# Nanobody mutations against a Lactobacillus GyrI-like protein

The target was a GyrI-like small molecule binding domain-containing protein from Lactobacillus.

Target sequence: MLKNRLKIFQQILPTKATNTPKYQLPINYYDPEGSMVGTYSGINLAANETITHHQLKRFINIHLPENYEVFPYFAYPKENITCENLPDEIMITIRLSN

Starting nanobody, numbered sequentially rather than by an antibody scheme: QVQLVESGGGMVQPGGSLRLSCAASGFTFSSYDMSWVRRAPGKGPEWVSDIDGSGGNTYYADSVKGRFTISRDNAKNTLYLQMNSLKPEDTALYYCVKKEYDDDGPYASWGQGTQVTVSS

Predicted starting complex, target first:
Amino acid sequence: MLKNRLKIFQQILPTKATNTPKYQLPINYYDPEGSMVGTYSGINLAANETITHHQLKRFINIHLPENYEVFPYFAYPKENITCENLPDEIMITIRLSN
Amino acid sequence: QVQLVESGGGMVQPGGSLRLSCAASGFTFSSYDMSWVRRAPGKGPEWVSDIDGSGGNTYYADSVKGRFTISRDNAKNTLYLQMNSLKPEDTALYYCVKKEYDDDGPYASWGQGTQVTVSS
């Protein structure tokens, strides 16, 4: 039976993976009082990757919760994102559209 | 290189006052709208106040109207927040934010924040 050999093989994998680590960067959407309304967790940044602030704005708008808009006194991030300046989250304040 | 450095935070009793400052460099300060944004523990950002580049127009969140005053000194490249009648609910990390408006939307650059703690 090959089942036990597959489990043993998976348990004794090489000591170091060759894959570059990926850094998860969530976009968290908050109402103006700071309560979370939604999140998008699909951004994964490789160590040598840059997300431009234009690309980040596009991601923010594509995944904006339905019937919401960016709060008028809040604005998009201006900085490009790399693994060296990676924040714990991208935070955007939103409100229900009129 | 845009730099925003907040200061003036600290611990204060309810009903007390604090004045926050934000020293700005690396851009023409008077050309940009500025904001204060705060973040309480376990919460997202809460907009506090805006001021336009000239200082002629100011705007406030309802929760701080009548207690907080935003101002700027364009000769000193400094943004201020006068906070009076402080409440425990005002406990937060306060950020100085530079606002930039262009064709593809408003952008913001953030300072690192200064802590305000209002403890009973």
């Amino acid at each position: 039976m090959l089942k036990n050999r597959l489990k043993i093989f998976q348990q004794i994998l090489p000591t170091k993976a060759t894959n570059t680590p990926k850094y998860q960067l969530p976009i968290n959407y908050y109402d103006p009082e700071g309560s979370m309304v939604g999140t998008y967790s699909g951004i994964n940044l490789a160590a040598n990757e840059t997300i431009t602030h234009h690309q980040l704005k596009r991601f923010i708008n594509i995944h904006l919760p339905e019937n919401y808009e960016v709060f008028p006194y809040f604005a998009y991030p201006k900085e490009n994102i790399t693994c060296e300046n990676l924040p714990d989250e991208i935070m955007i304040t939103i409100r229900l559209s009129n | 290189q845009v730099q925003l450095v907040e200061s003036g935070g600290g611990m204060v009793q309810p009903g007390g006052s604090l004045r926050l400052s934000c020293a700005a460099s690396g851009f023409t300060f008077s050309s940009y709208d500025m904001s204060w944004v705060r973040r309480a523990p376990g919460k997202g950002p809460e907009w506090v106040s805006d001021i336009d580049g000239s200082g002629g127009n100011t705007y406030y969140a309802d929760s701080v109207k009548g207690r907080f005053t935003i101002s700027r000194d364009n000769a000193k490249n400094t943004l201020y927040l006068q906070m009076n009648s402080l409440k425990p609910e005002d406990t937060a990390l306060y950020y100085c934010v530079k606002k930039e408006y262009d064709d593809d939307g408003p952008y913001a650059s953030w300072g690192q924040g200064t802590q305000v703690t209002v403890s009973s």

Every structure and effect on binding here was computed from a model's assessment of the interface, not measured.

## Round 1: proline 106 to tyrosine

In the binder's CDR3, Pro106 rested against target Ala75 and Tyr76 and shared a backbone hydrogen bond with Tyr76. With tyrosine here, predicted affinity fell below that of the starting design, which remained the reference. Tyr106 kept the hydrogen bond and the Ala75 contact but stopped packing against Tyr76, and binder Ala108 and Trp110 also lost contacts. The bulky ring may have unsettled the loop.

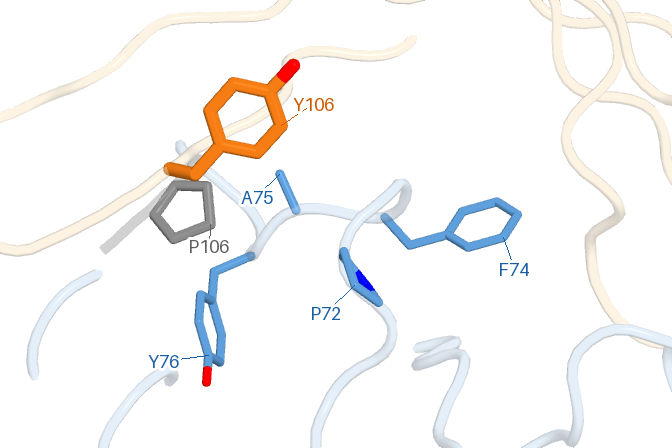
Proline 106 (gray) to tyrosine (orange), with target Pro72, Phe74, Ala75 and Tyr76 in blue. Dashes in these pictures mark polar contacts in a single prediction; the text counts only contacts that most of the models share.

## Round 2: glutamate 100 to tyrosine

Glu100, in CDR3, formed a salt bridge with target Lys78. Tyrosine left predicted affinity about level and was not kept. The ring lay against Lys78 while binder Asp102 took over the salt bridge, but binder Pro45, Pro106 and Trp110 lost some packing. Gains and losses may have cancelled.

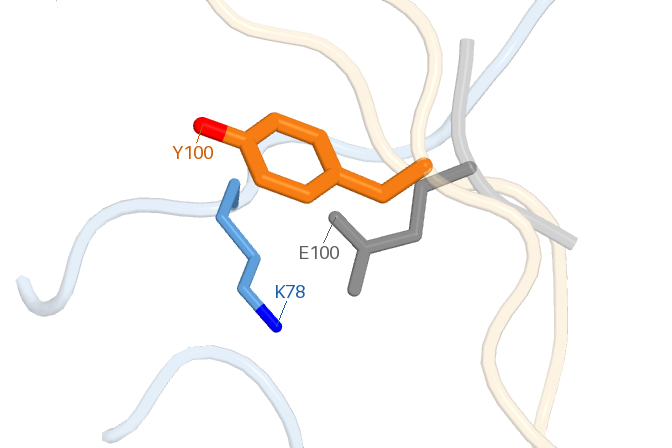
Glutamate 100 to tyrosine, beside target Lys78.

## Round 3: alanine 108 to glutamine

Ala108, in CDR3, touched target Ala75 and was hydrogen-bonded to Tyr76, backbone to backbone. The predicted effect of glutamine was negative. The bond survived, but the side chain met target Phe74 instead of Ala75, and binder Pro45 lost touch with Phe74. The space probably suited something smaller.

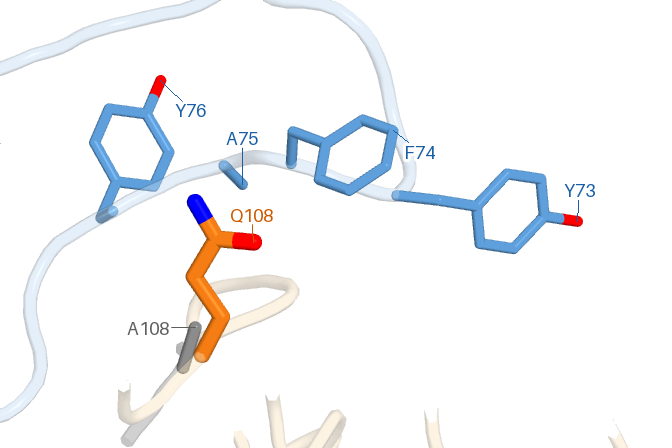
Alanine 108 to glutamine, with target Tyr73 through Tyr76.

## Round 4: lysine 99 to alanine

Lys99, in CDR3, donated a hydrogen bond to the backbone of target Tyr73. The alanine mutant was predicted to bind far more weakly. It could not be placed reliably on the target, but a methyl group cannot make that bond, which may explain the drop.

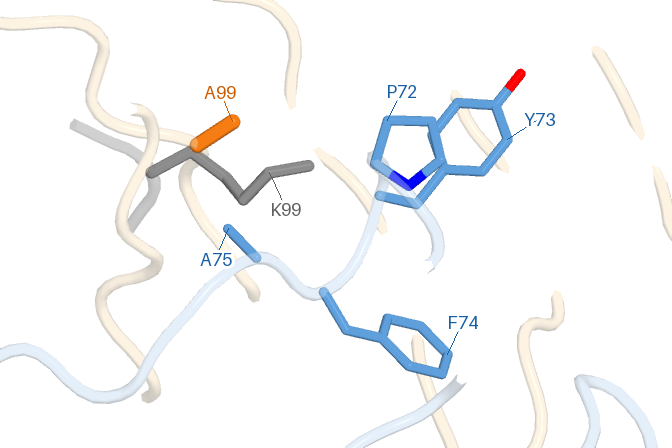
Lysine 99 to alanine, with target Pro72 through Ala75.

## Round 5: alanine 108 to valine

Branched valine replaced the binder alanine lying against target Ala75 and bonded to Tyr76. Predicted affinity fell. Val108 preserved both interactions and binder Asp102 gained a salt bridge to target Lys78, yet binder Pro106 lost its packing against Tyr76. As with glutamine, extra volume seemed hard to accommodate.

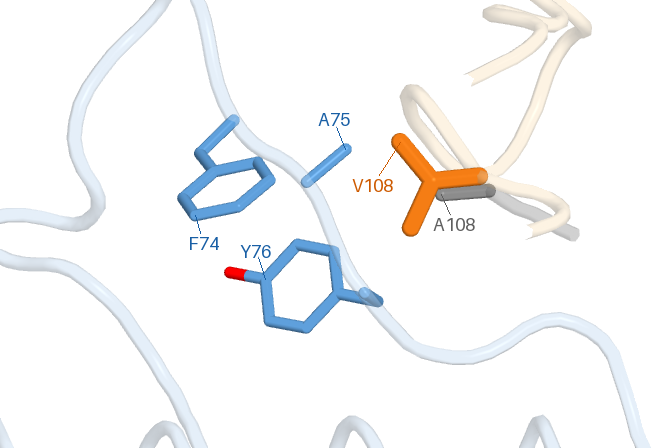
Alanine 108 to valine, near target Phe74, Ala75 and Tyr76.

## Round 6: lysine 99 to histidine

Histidine took the place of the lysine that reached the backbone of target Tyr73. The predicted effect was negative. His99 only grazed Tyr73 and Ala75, without the hydrogen bond, and binder Tyr59 lost its Tyr73 contact. Histidine can donate hydrogen bonds, but probably lacked the reach.

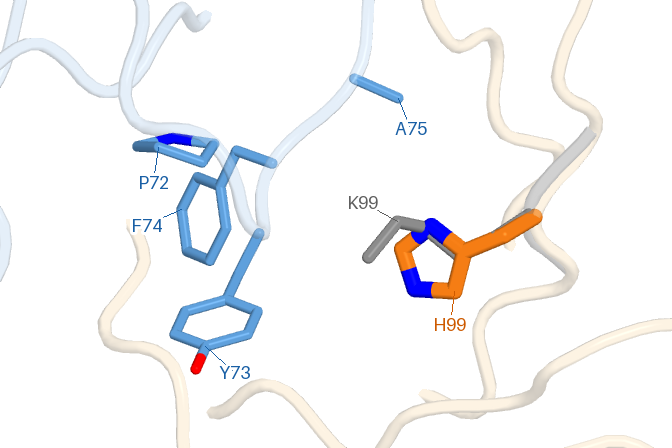
Lysine 99 to histidine, with target Pro72 through Ala75.

## Round 7: tyrosine 107 to glutamate

Tyr107, in CDR3, nestled among target His53, Tyr76 and Lys78 and hydrogen-bonded to His54. With glutamate, predicted affinity fell steeply. No dependable model of the complex emerged. A negative charge near Lys78 was apparently no substitute for a broad ring with a polar tip.

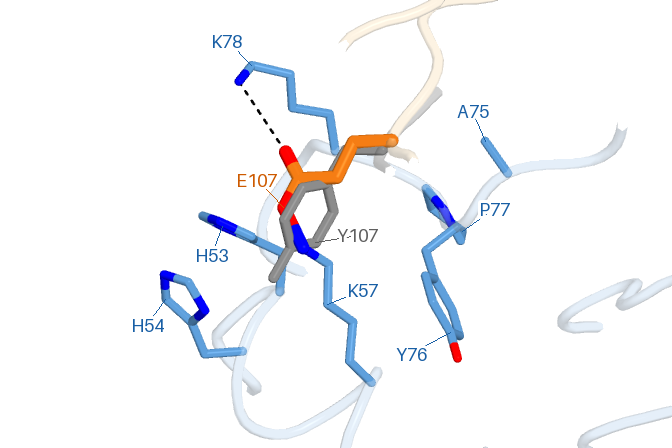
Tyrosine 107 to glutamate, among target His53, His54, Tyr76 and Lys78.

## Round 8: glutamate 100 to lysine

This mutation reversed the charge of the binder residue paired with target Lys78. The mutant was predicted to bind more weakly. Lys100 found no lasting partner, and binder Pro106 and Trp110 lost packing, although Trp47 gained a backbone hydrogen bond to target Pro32. Trading a salt bridge for like charges was the likely cost.

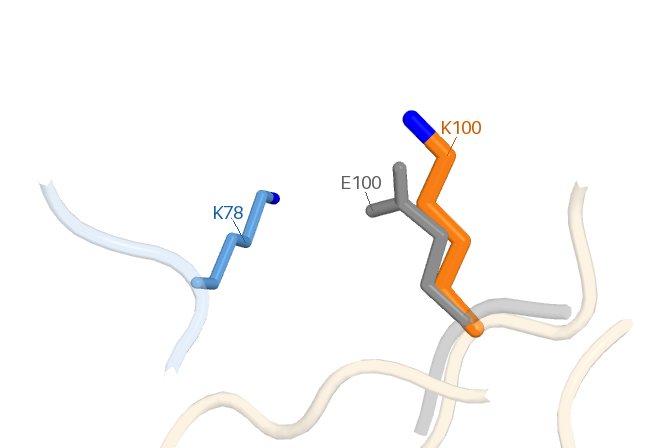
Glutamate 100 to lysine, beside target Lys78.

## Round 9: glycine 105 to aspartate

Gly105, in CDR3, just brushed target Lys57. Aspartate had a negative predicted effect, so the starting design was still the reference. The modelled complex was too uncertain to show new contacts or a cause. The loop may depend on glycine's small size or flexibility.

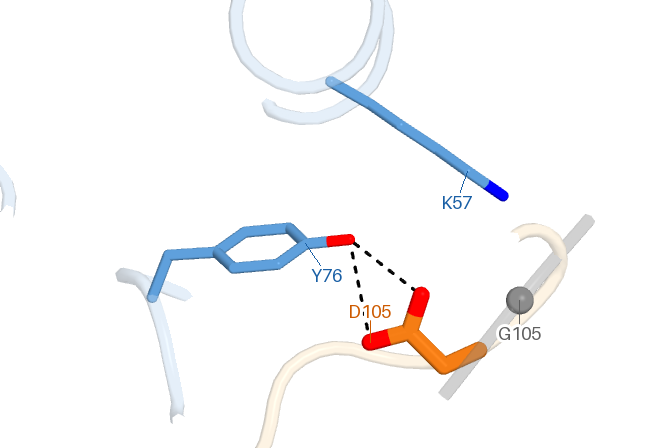
Glycine 105 to aspartate, near target Lys57 and Tyr76.

## Round 10: tyrosine 59 to valine

Tyr59, in CDR2, leaned on target Tyr73. The valine mutant was predicted to bind more tightly and became the reference. Val59 still touched Tyr73, while binder Pro45, Asp50 and Pro106 lost packing against target Phe74, Tyr73 and Tyr76, respectively. A compact hydrophobic group may fit better beside Tyr73, but the contacts did not explain the gain.

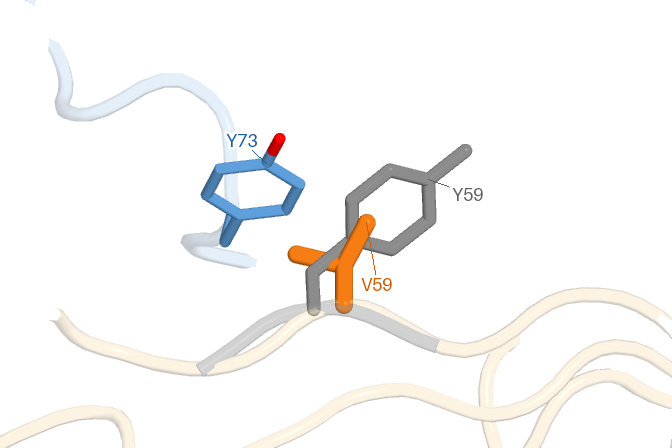
Tyrosine 59 to valine, beside target Tyr73.

## Round 11: tyrosine 107 to glutamate, with Val59

On the new reference, glutamate again replaced the tyrosine contacting target His53, His54, Tyr76 and Lys78. The predicted effect was strongly negative. Once more the binder had no trustworthy placement, suggesting that Val59 did not lessen the need for this ring.

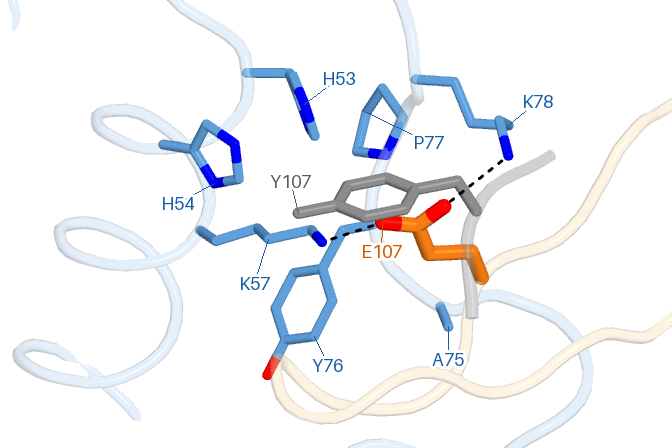
Tyrosine 107 to glutamate, with target His53, His54, Tyr76 and Lys78.

## Round 12: proline 106 to valine

Binder Pro106 now packed only against target Ala75, alongside its backbone bond to Tyr76. Predicted affinity was essentially unchanged with valine, and proline stayed. Val106 reproduced both interactions, so a compact side chain seemed to matter more than proline's rigid ring.

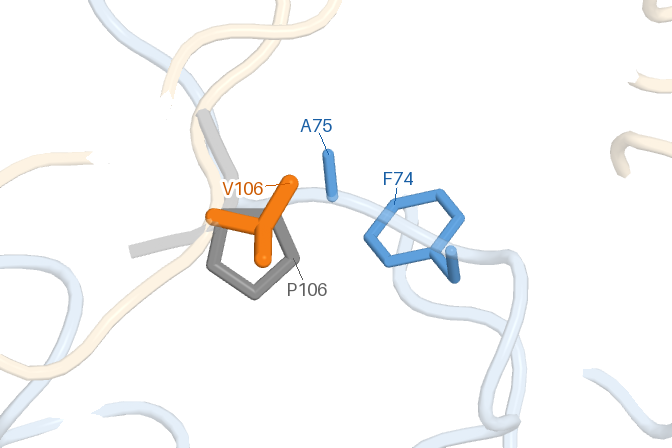
Proline 106 to valine, near target Phe74 and Ala75.

## Round 13: glutamate 100 to tyrosine, with Val59

Binder Glu100 still formed its salt bridge with target Lys78. With tyrosine, predicted affinity rose, and the design carrying Val59 and Tyr100 became the reference. The ring packed against Lys78, binder Asp102 supplied the salt bridge, and binder Ser109 gained a hydrogen bond to target Glu79. That bond, and the absence of losses elsewhere, may explain the difference from round 2.

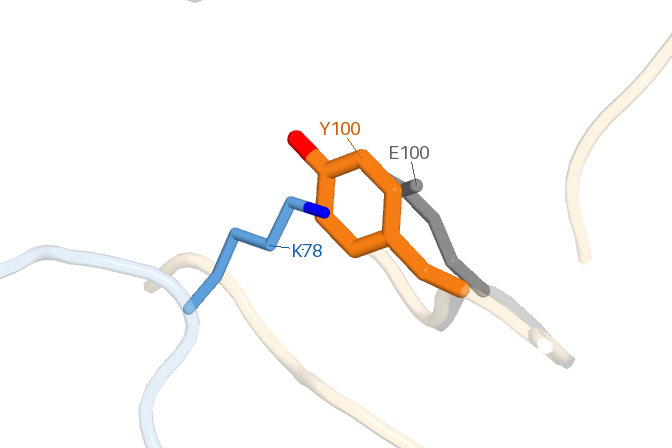
Glutamate 100 to tyrosine, with target Lys78.

## Round 14: serine 109 to glycine

Ser109, in CDR3, was hydrogen-bonded to target Glu79. Changing it to glycine made predicted affinity fall sharply. Gly109 held no consistent contact, and neighbouring Trp110 came away from target Met91. Losing the hydroxyl and loosening the backbone could both have contributed.

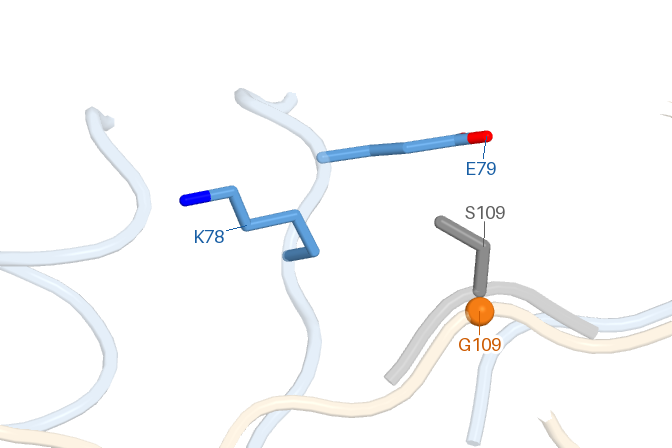
Serine 109 to glycine, near target Lys78 and Glu79.

## Round 15: tyrosine 100 to glutamine

Binder Tyr100 lay against target Lys78. The glutamine version was predicted to bind much more weakly. Gln100 scarcely reached Lys78, and binder Tyr107 lost its hydrogen bond to target His54. Glutamine presumably suffered from offering neither glutamate's charge nor tyrosine's flat surface.

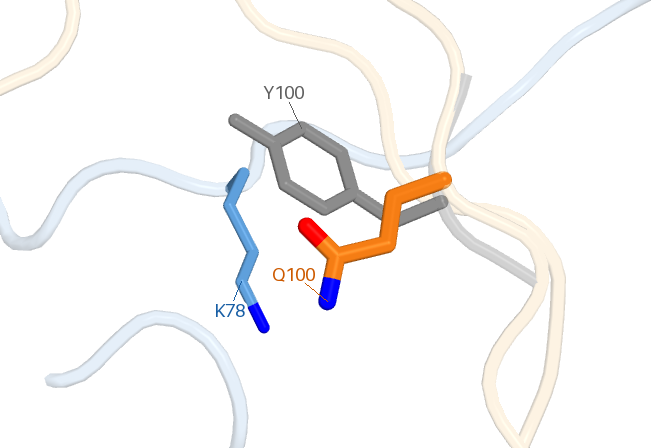
Tyrosine 100 to glutamine, beside target Lys78.

## Round 16: proline 106 to lysine

Lysine replaced the binder proline that touched target Ala75 and bonded to the Tyr76 backbone. The predicted effect was negative. Lys106 retained those interactions and added a hydrogen bond to the backbone of target Pro72, but binder Tyr107 lost its bond to His54. Like tyrosine here, a large side chain appeared to disturb its neighbours.

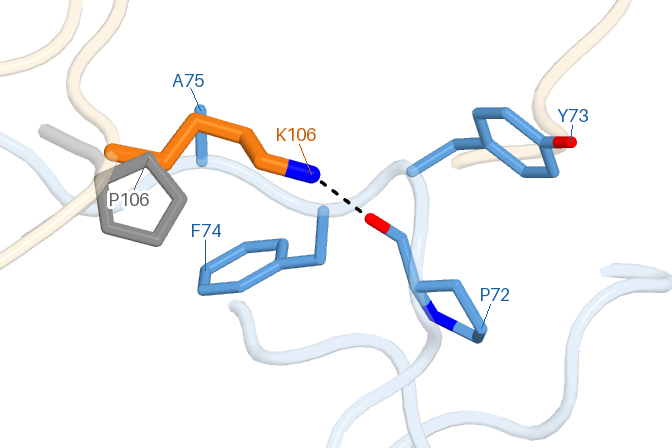
Proline 106 to lysine, with target Pro72 through Ala75.

## Round 17: glycine 105 to leucine

Binder Gly105 made only glancing contact with target Lys57. Predicted affinity fell a long way with leucine. Leu105 packed against target Lys57, Ile60, Val70 and Tyr76, but binder Asp104 lost its hydrogen bonds to His54 and Lys57, and Asp102 its salt bridge to Lys78. Together with the aspartate result, this suggested that a side chain here disrupts the loop's fit.

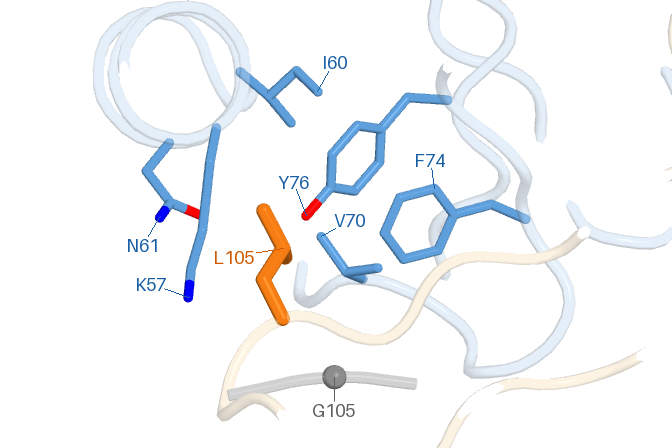
Glycine 105 to leucine, with the old binder overlaid on the new pose, near target Lys57, Ile60, Val70 and Tyr76.

## The final design

The best design carried tyrosine 59 to valine and glutamate 100 to tyrosine. It was predicted to bind far more tightly than the start, with a confidently modelled interface.

Final sequence: QVQLVESGGGMVQPGGSLRLSCAASGFTFSSYDMSWVRRAPGKGPEWVSDIDGSGGNTVYADSVKGRFTISRDNAKNTLYLQMNSLKPEDTALYYCVKKYYDDDGPYASWGQGTQVTVSS

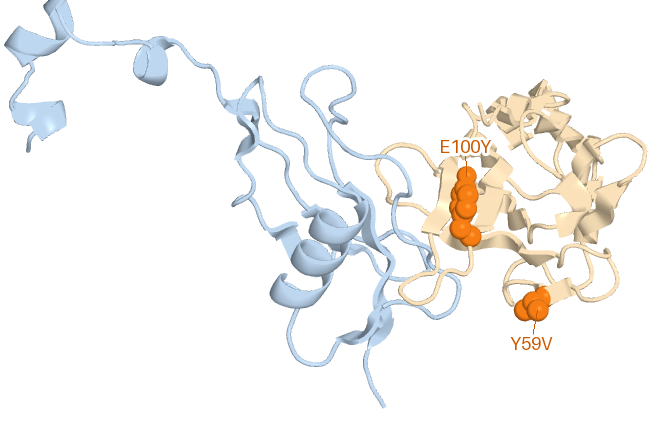
The final complex, with the target pale blue, the binder pale orange and the mutated side chains as orange spheres.

## What the predictions favored

The predictions favored a CDR3 fitted along target Tyr73 to Glu79. Binder position 99 called for lysine's long reach to the Tyr73 backbone, and 107 for tyrosine among target His53, His54, Tyr76 and Lys78. Target Lys78 was best served by a ring at binder position 100 with a charge from Asp102, and target Glu79 by Ser109. Positions 106 and 108 bonded to the target through their backbones and did best when compact: proline or valine at 106, alanine at 108.

Outside CDR3, valine was preferred to tyrosine at 59, against target Tyr73. Framework residues Arg39, Gly44, Pro45, Trp47 and Trp110 also contacted the target, but were never varied.

The predictions disfavored shortening Lys99, glutamate at 107, lysine or glutamine at 100, glycine at 109, bulk at 106 or 108, and replacing Gly105. New contacts often failed to pay when neighbouring ones were lost, and a mutation that was neutral on one reference helped on another.